Q: The target is ATP-dependent Lon protease from Mariprofundus, a member of a family that degrades misfolded proteins; the stretch used here may be only one domain. The binder is an 83-residue minibinder.
Target sequence: MVLVVANSSQNKCRLLIVEDDTALAALLEEYLSASNYDIQVVNDGSSAIELLDRQHFDVVLSDIMLPGASGIEVLKKAGGDFARIIVVLMTGYSGIEDALSAVKQGAYDFVSKPFQLPEMRVRLDNAAAYQRLLRQTQGTSPSDRSDHPDNKAEQAKAVKIYSSLQASGR
Starting binder sequence: MSKEVLEIVKKPIEKFLELMEKGEPEDYNENIAILLSPDTYIIVTVNFENVYVSLKTSDGIKSLYSTPEGIKELIKLLEELLQ
What surface does the binder face?

A: A mixed one. On the target, it takes in the N-terminal loop (Met1 to Asn7), helical residues between Pro118 and Leu134, and the strand from Ala158 to Tyr162, with Tyr108 to Phe110 nearby. Greasy side chains such as Leu133 sit among charged ones such as Arg123, Asp125 and Lys160. Nothing here rests on laboratory binding data: structures and outcomes alike are computed. The starting binder has no reliably predicted placement, so its contacts can't be read.

Q: Start with the binder's third strand. Does Y52T leave binding intact?

A: No, it is predicted to impair binding, so the parent sequence stays as it is. Neither version has a dependable placement, so contacts can't explain the loss. Threonine is smaller and lacks tyrosine's aromatic ring, which may be what is missed.

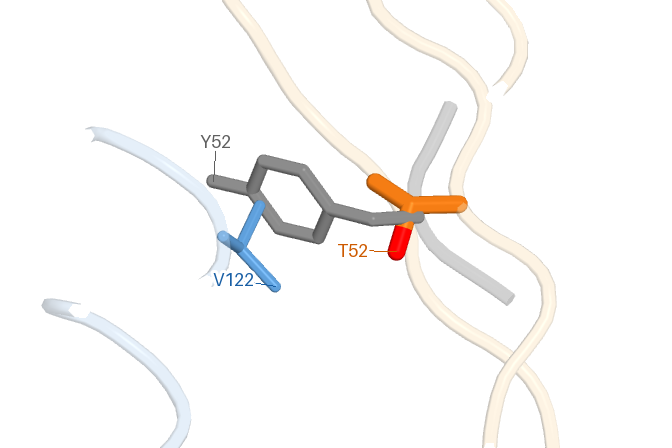
Y52T in close-up, with the old side chain gray, the new one orange and the target's Val122 blue. These views use one predicted model apiece and draw its polar contacts as dashes; the description keeps to bonds found in a majority of the models.

Q: How would you describe the impact of I43F and K56E, on strands 2 and 3, on binding?

A: Negative, most likely; the parent sequence is kept. Phenylalanine is bulkier than isoleucine, and glutamate reverses lysine's charge. Either could hurt, but the two come together and no trustworthy contacts separate them.

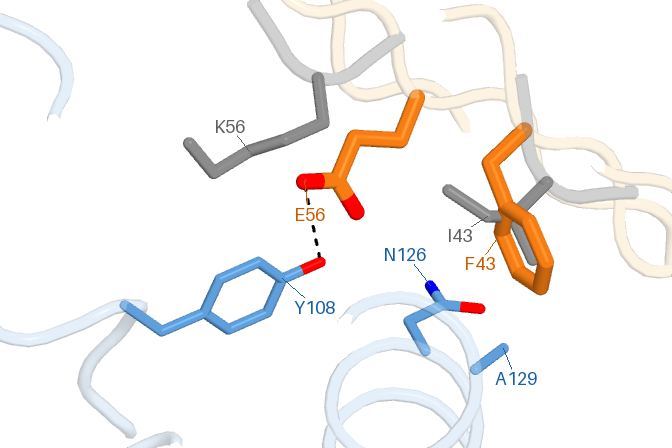
I43F and K56E with the target's Tyr108, Asn126 and Ala129, the old binder laid onto the new pose.

Q: Does the trio N31L, T45S and Y52Q, one change on each of the first three strands, strengthen the binding of the binder to the target?

A: No, predicted binding gets weaker, and the parent sequence is unchanged. Leucine removes a polar amide, serine trims a methyl group, and glutamine again costs Tyr52 its ring. That last loss is a reasonable suspect, given Y52T, but the blame can't be divided.

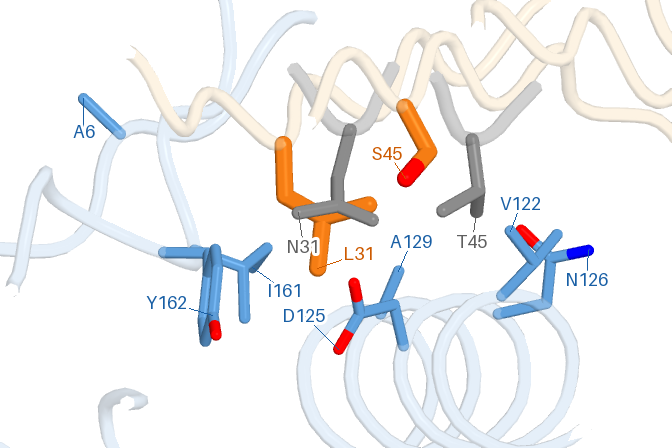
N31L and T45S beside target residues including Ala6, Val122, Asp125, Asn126 and Ala129.

Q: Does the N31Q, L35V, I43A variant outperform the parent sequence at binding?

A: No, it is predicted to underperform and is not carried forward. Glutamine keeps the amide on a longer side chain, while valine and alanine both shrink greasy ones. Lost hydrophobic bulk is a possible reason, though the binder's placement is too uncertain to test it.

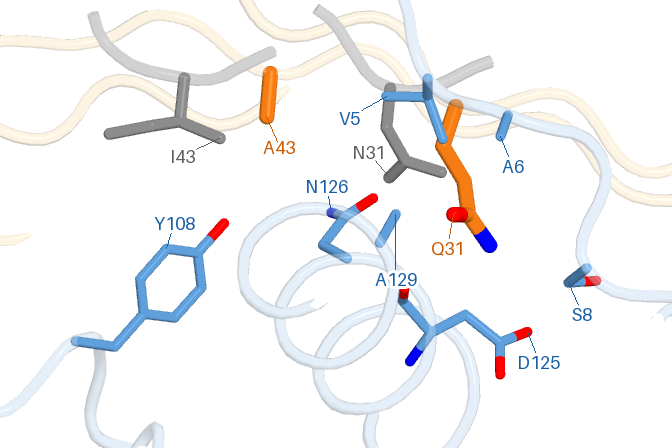
N31Q and I43A near target residues including Val5, Tyr108, Asp125, Asn126 and Ala129.

Q: I'm curious, and would appreciate your insight, about whether V5I and K11V in helix 1, with I43L in strand 2, leave the target bound more firmly than the parent sequence does.

A: Less firmly, by prediction, so the parent sequence stands. I43L keeps the size and greasiness but changes the branching; K11V removes a positive charge; V5I adds a little bulk. No clear contacts show which matters.

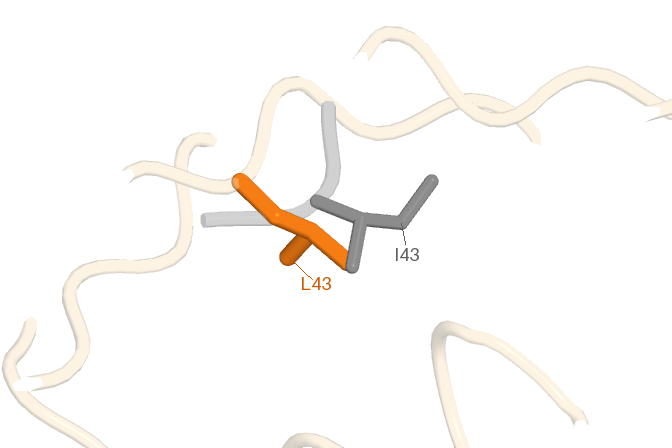
I43L, the old binder laid onto the new pose, with no target residue close enough to be drawn.

Q: What would you expect if I32M and S54G, on strands 1 and 3, were applied to the binder and then tested against the target?

A: Expect weaker binding, likely; neither change is kept. Methionine is more flexible than isoleucine, and glycine leaves position 54 with no side chain at all. Either might unsettle a strand, but that is only an inference, with no firm contacts behind it.

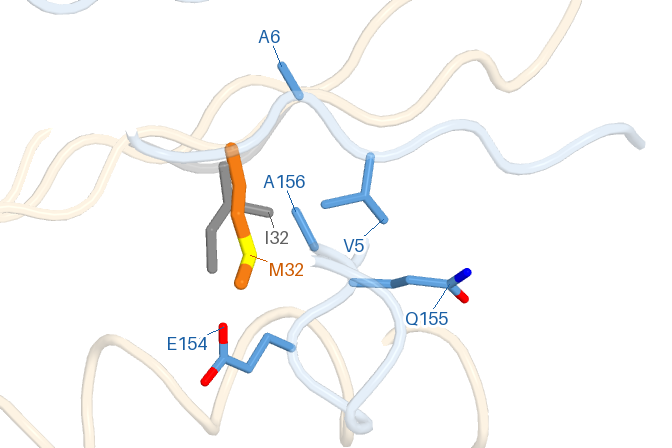
I32M with the target's Val5, Ala6, Glu154, Gln155 and Ala156, the old binder laid onto the new pose.

Q: Do A33L and I34M, neighbors on strand 1, leave binding intact?

A: No, together they are predicted to impair it, and the parent sequence remains. A33L adds considerable bulk and I34M adds flexibility. Crowding at position 33 is plausible, but the prediction gives no reliable contacts to confirm it.

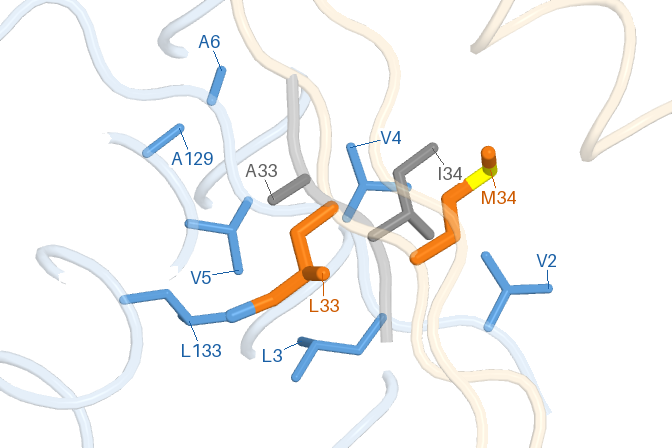
A33L and I34M with target residues including Val2, Leu3, Val5, Ala129 and Leu133.

Q: How would you describe the impact of S54N, on strand 3, on binding?

A: Positive, most likely. The binder with Asn54 becomes the new parent sequence. Asn54 now rests against the target's Tyr108, where the serine version had no dependable placement. Asparagine is larger than serine yet still polar, which probably helps it engage the tyrosine.

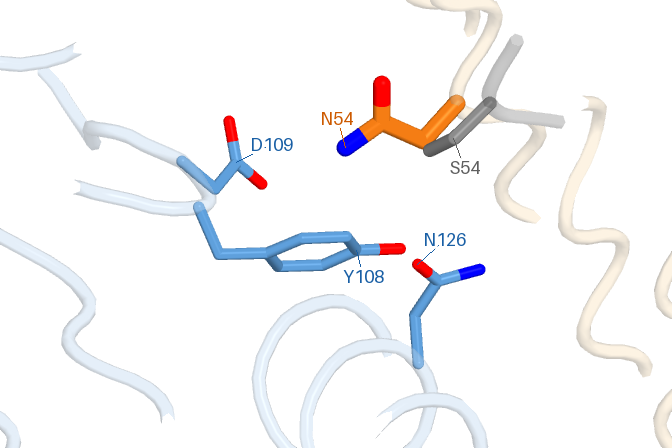
S54N with the target's Tyr108, Asp109 and Asn126.

Q: Does N31I with I34W, both on strand 1, strengthen the binding of the binder to the target?

A: No, predicted binding gets weaker, and the parent sequence keeps Asn31 and Ile34. In the parent, Asn31 sits against the target's Asn7 and Ala129, while Ile34 only grazes Val2 and Leu3. The variant loses its clear placement. Isoleucine gives up the polar amide and tryptophan is far larger, so either may be at fault.

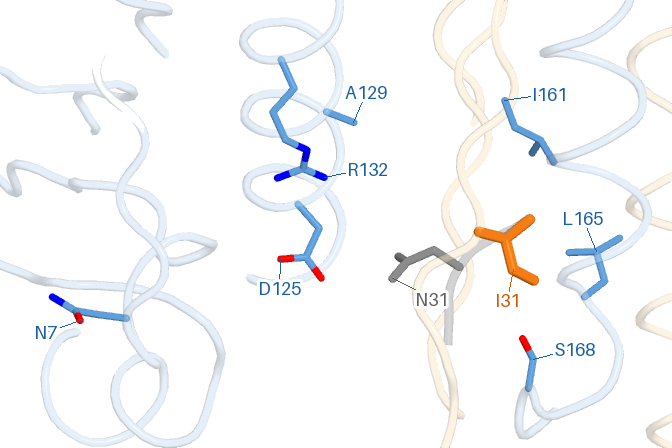
N31I with target residues including Asn7, Asp125, Ala129, Arg132 and Leu165.

Q: Does the variant with K15E in helix 1, A33L in strand 1 and K56Y in strand 3 outperform the parent sequence at binding?

A: No, it is predicted to underperform by a wide margin and is dropped. The parent's Ala33 nestles against the target's Leu133, where leucine may be too bulky. Lys15 and Lys56 have no steady target contact, yet both lose their positive charge, so the cause remains shared.

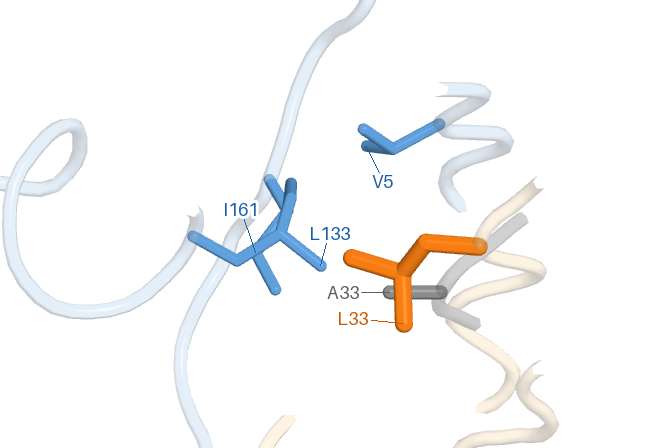
A33L laid onto the earlier design's pose, with the target's Val5, Leu133 and Ile161.

Q: I'm curious, and would appreciate your insight, about whether E30Y, on strand 1, leaves the target bound more firmly than the parent sequence does.

A: Less firmly, according to the prediction, so Glu30 stays. It makes only slight contact with the target's Asn7 and Leu165, and the tyrosine version has no clear placement. Tyrosine is bulkier and uncharged, which may suit this edge poorly.

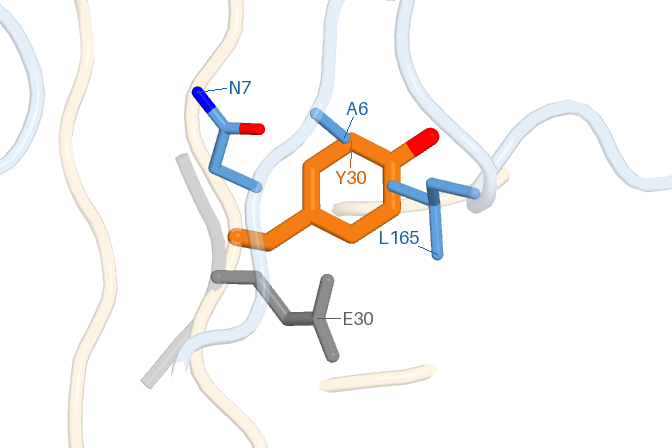
E30Y laid onto the earlier design's pose, with the target's Ala6, Asn7 and Leu165.

Q: What would you expect if L36H on strand 1 and K56L on strand 3 were applied to the binder and then tested against the target?

A: Expect much weaker binding, likely; the parent sequence is retained. Leu36 just brushes the target's Val2, and Lys56 has no lasting contact. Histidine is more polar than leucine, while K56L swaps charge for grease. This pairing can't say which does the damage.

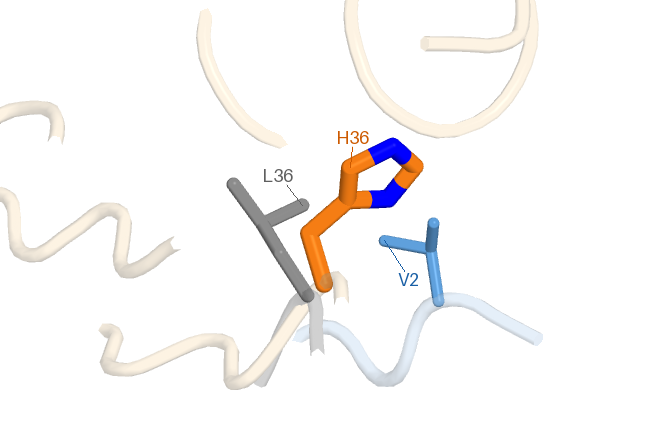
L36H laid onto the earlier design's pose, with the target's Val2.

Q: Does S63L, on strand 4, leave binding intact?

A: No, it is predicted to impair binding badly, so Ser63 remains in the parent sequence. There it lightly meets the target's Arg123. A greasy leucine is a plausible mismatch for that charged neighbor in this placement, and the variant has no dependable pose of its own.

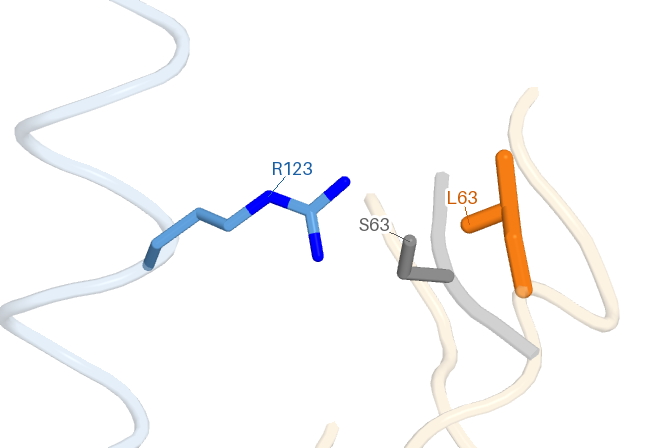
S63L with the target's Arg123.

Q: How would you describe the impact of K56L, made alone, on binding?

A: Strongly negative, most likely, and Lys56 is kept. This isolates the change: replacing that lysine with leucine is enough for a large predicted loss, although L36H may do harm too. Lys56 touches nothing steadily, so contacts don't explain it. Losing the positive charge is a fair inference.

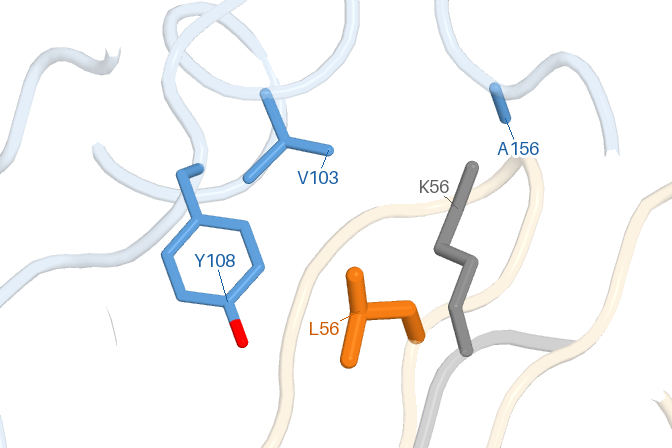
K56L laid onto the earlier design's pose, with the target's Val103, Tyr108 and Ala156.

Q: Does combining K56R on strand 3, S63L on strand 4 and L77E in helix 2 strengthen the binding of the binder to the target?

A: Yes, predicted binding is far stronger, and all three changes enter the parent sequence. The binder shifts on the target. Leu63 now packs against Phe110, a greasy match, and Glu77 lightly touches Ser164. Arg56 keeps the positive charge but still has no steady contact. S63L fails alone, so its benefit seems to depend on its companions; which one is unresolved.

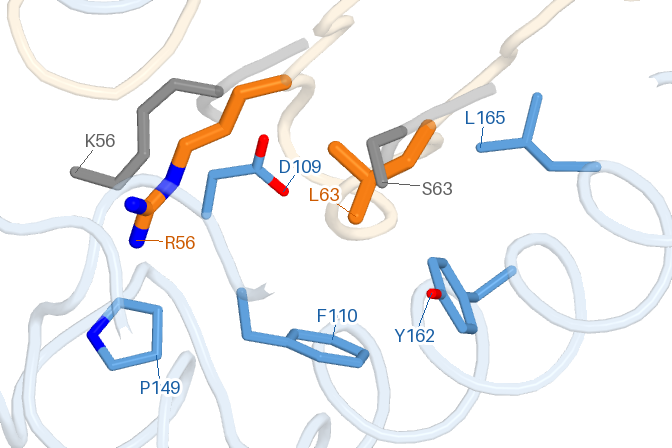
S63L and K56R with target residues including Asp109, Phe110, Tyr162 and Leu165, the old binder laid onto the new pose.

Q: Does the I43V, K62V variant, changed on strands 2 and 4, outperform the parent sequence at binding?

A: Yes, it is predicted to outperform, and both changes are carried forward. Val43 keeps its predecessor's contacts: a backbone hydrogen bond to the target's Asn126 and packing on Asn126 and Tyr130. Val62 trades Lys62's packing on Ile161 for a light touch on Ala158. Nearby, Leu64 gains packing on Tyr162, which may contribute, but the gain can't be assigned to either change.

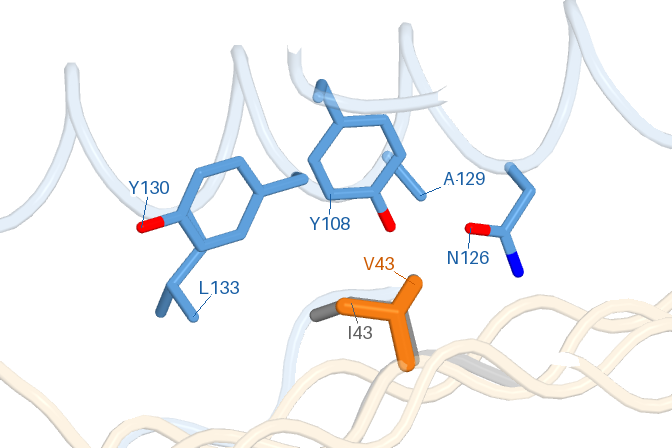
I43V with the target's Tyr108, Asn126, Ala129, Tyr130 and Leu133.

Q: I'm curious, and would appreciate your insight, about whether N29Q, N47F and I61V, on strands 1, 2 and 4, leave the target bound more firmly than the parent sequence does.

A: Far less firmly, by prediction, so none is adopted. In the parent, Asn47 hydrogen-bonds to the target's Asp125 and packs on Val122, Ile61 packs on Val103 and Gln155, and Asn29 grazes Arg121. Phenylalanine's side chain cannot hydrogen-bond to Asp125, a likely cost, though the three changes aren't separated.

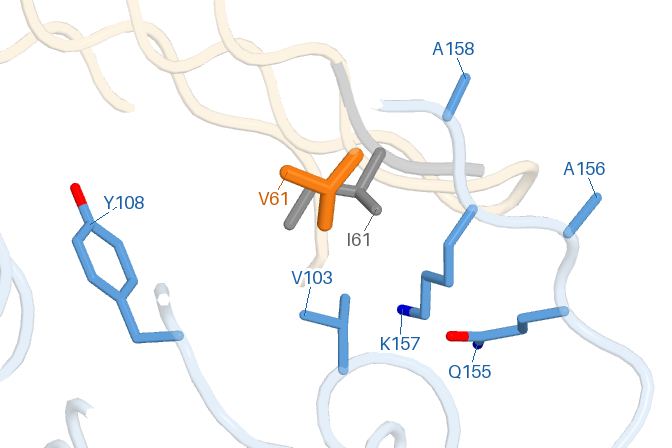
I61V with target residues including Val103, Tyr108, Gln155 and Lys157.

Q: What would you expect if D59E, in a binder loop, were applied and then tested against the target?

A: Expect much weaker binding, likely; Asp59 stays. It lightly touches the target's Glu154 and Lys157, and glutamate holds neither contact steadily. The pose shifts: Leu63 and Tyr65 lose backbone pairing with Lys160 and Tyr162, and Leu64 loses its packing on Tyr162. New hydrogen bonds from Tyr52 to Arg123 and from Arg56 to Val103's backbone don't appear to compensate. The charge is unchanged, so the extra length is the likelier culprit.

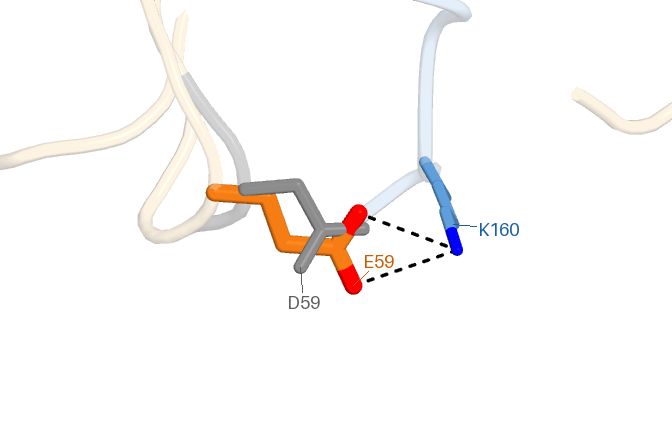
D59E with the target's Lys160, the old binder laid onto the new pose.

Q: Which sequence comes out best overall?

A: The parent sequence carrying S54N, K56R, S63L, L77E, I43V and K62V. It is predicted to bind far better than the start, with a confident interface.
Final binder sequence: MSKEVLEIVKKPIEKFLELMEKGEPEDYNENIAILLSPDTYIVVTVNFENVYVNLRTSDGIVLLYSTPEGIKELIKELEELLQ

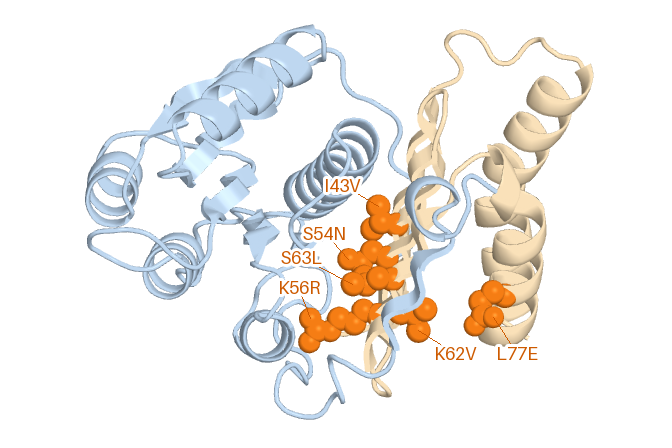
The whole final complex, target pale blue and binder pale orange, with side chains that differ from the start as orange spheres.

Q: So what does this target want from a binder?

A: The predictions favor a sheet that matches each part of the surface. On strand 1, they favor keeping Asn31 and the small Ala33, against the target's Ala129 and Leu133. Larger or greasier replacements there all lose, though always in company.

On strand 2, a mid-sized, branched Val43 suits Asn126 and Tyr130; phenylalanine, alanine and leucine fare worse in mixed sets. Polar Thr45 and Asn47 hydrogen-bond to Asn126 and Asp125.

On strand 3, keep the aromatic Tyr52, which meets Asp109, Val122, Arg123 and Asn126, and the polar Asn54 at Tyr108. Position 56 appears to want a positive charge: leucine alone is costly, while arginine is accepted within a winning set.

On strand 4, greasy Ile61, Leu63 and Leu64 cover Val103, Phe110, Val159 and Tyr162, while Leu63 and Tyr65 pair through their backbones with Lys160 and Tyr162. Leucine at 63 is favored only in the shifted pose. In helix 2, an acidic Glu77 forms a salt bridge with Lys160.

What to avoid, on these predictions, is removing Tyr52's ring, putting grease at position 56, replacing Glu30 with tyrosine, or lengthening Asp59.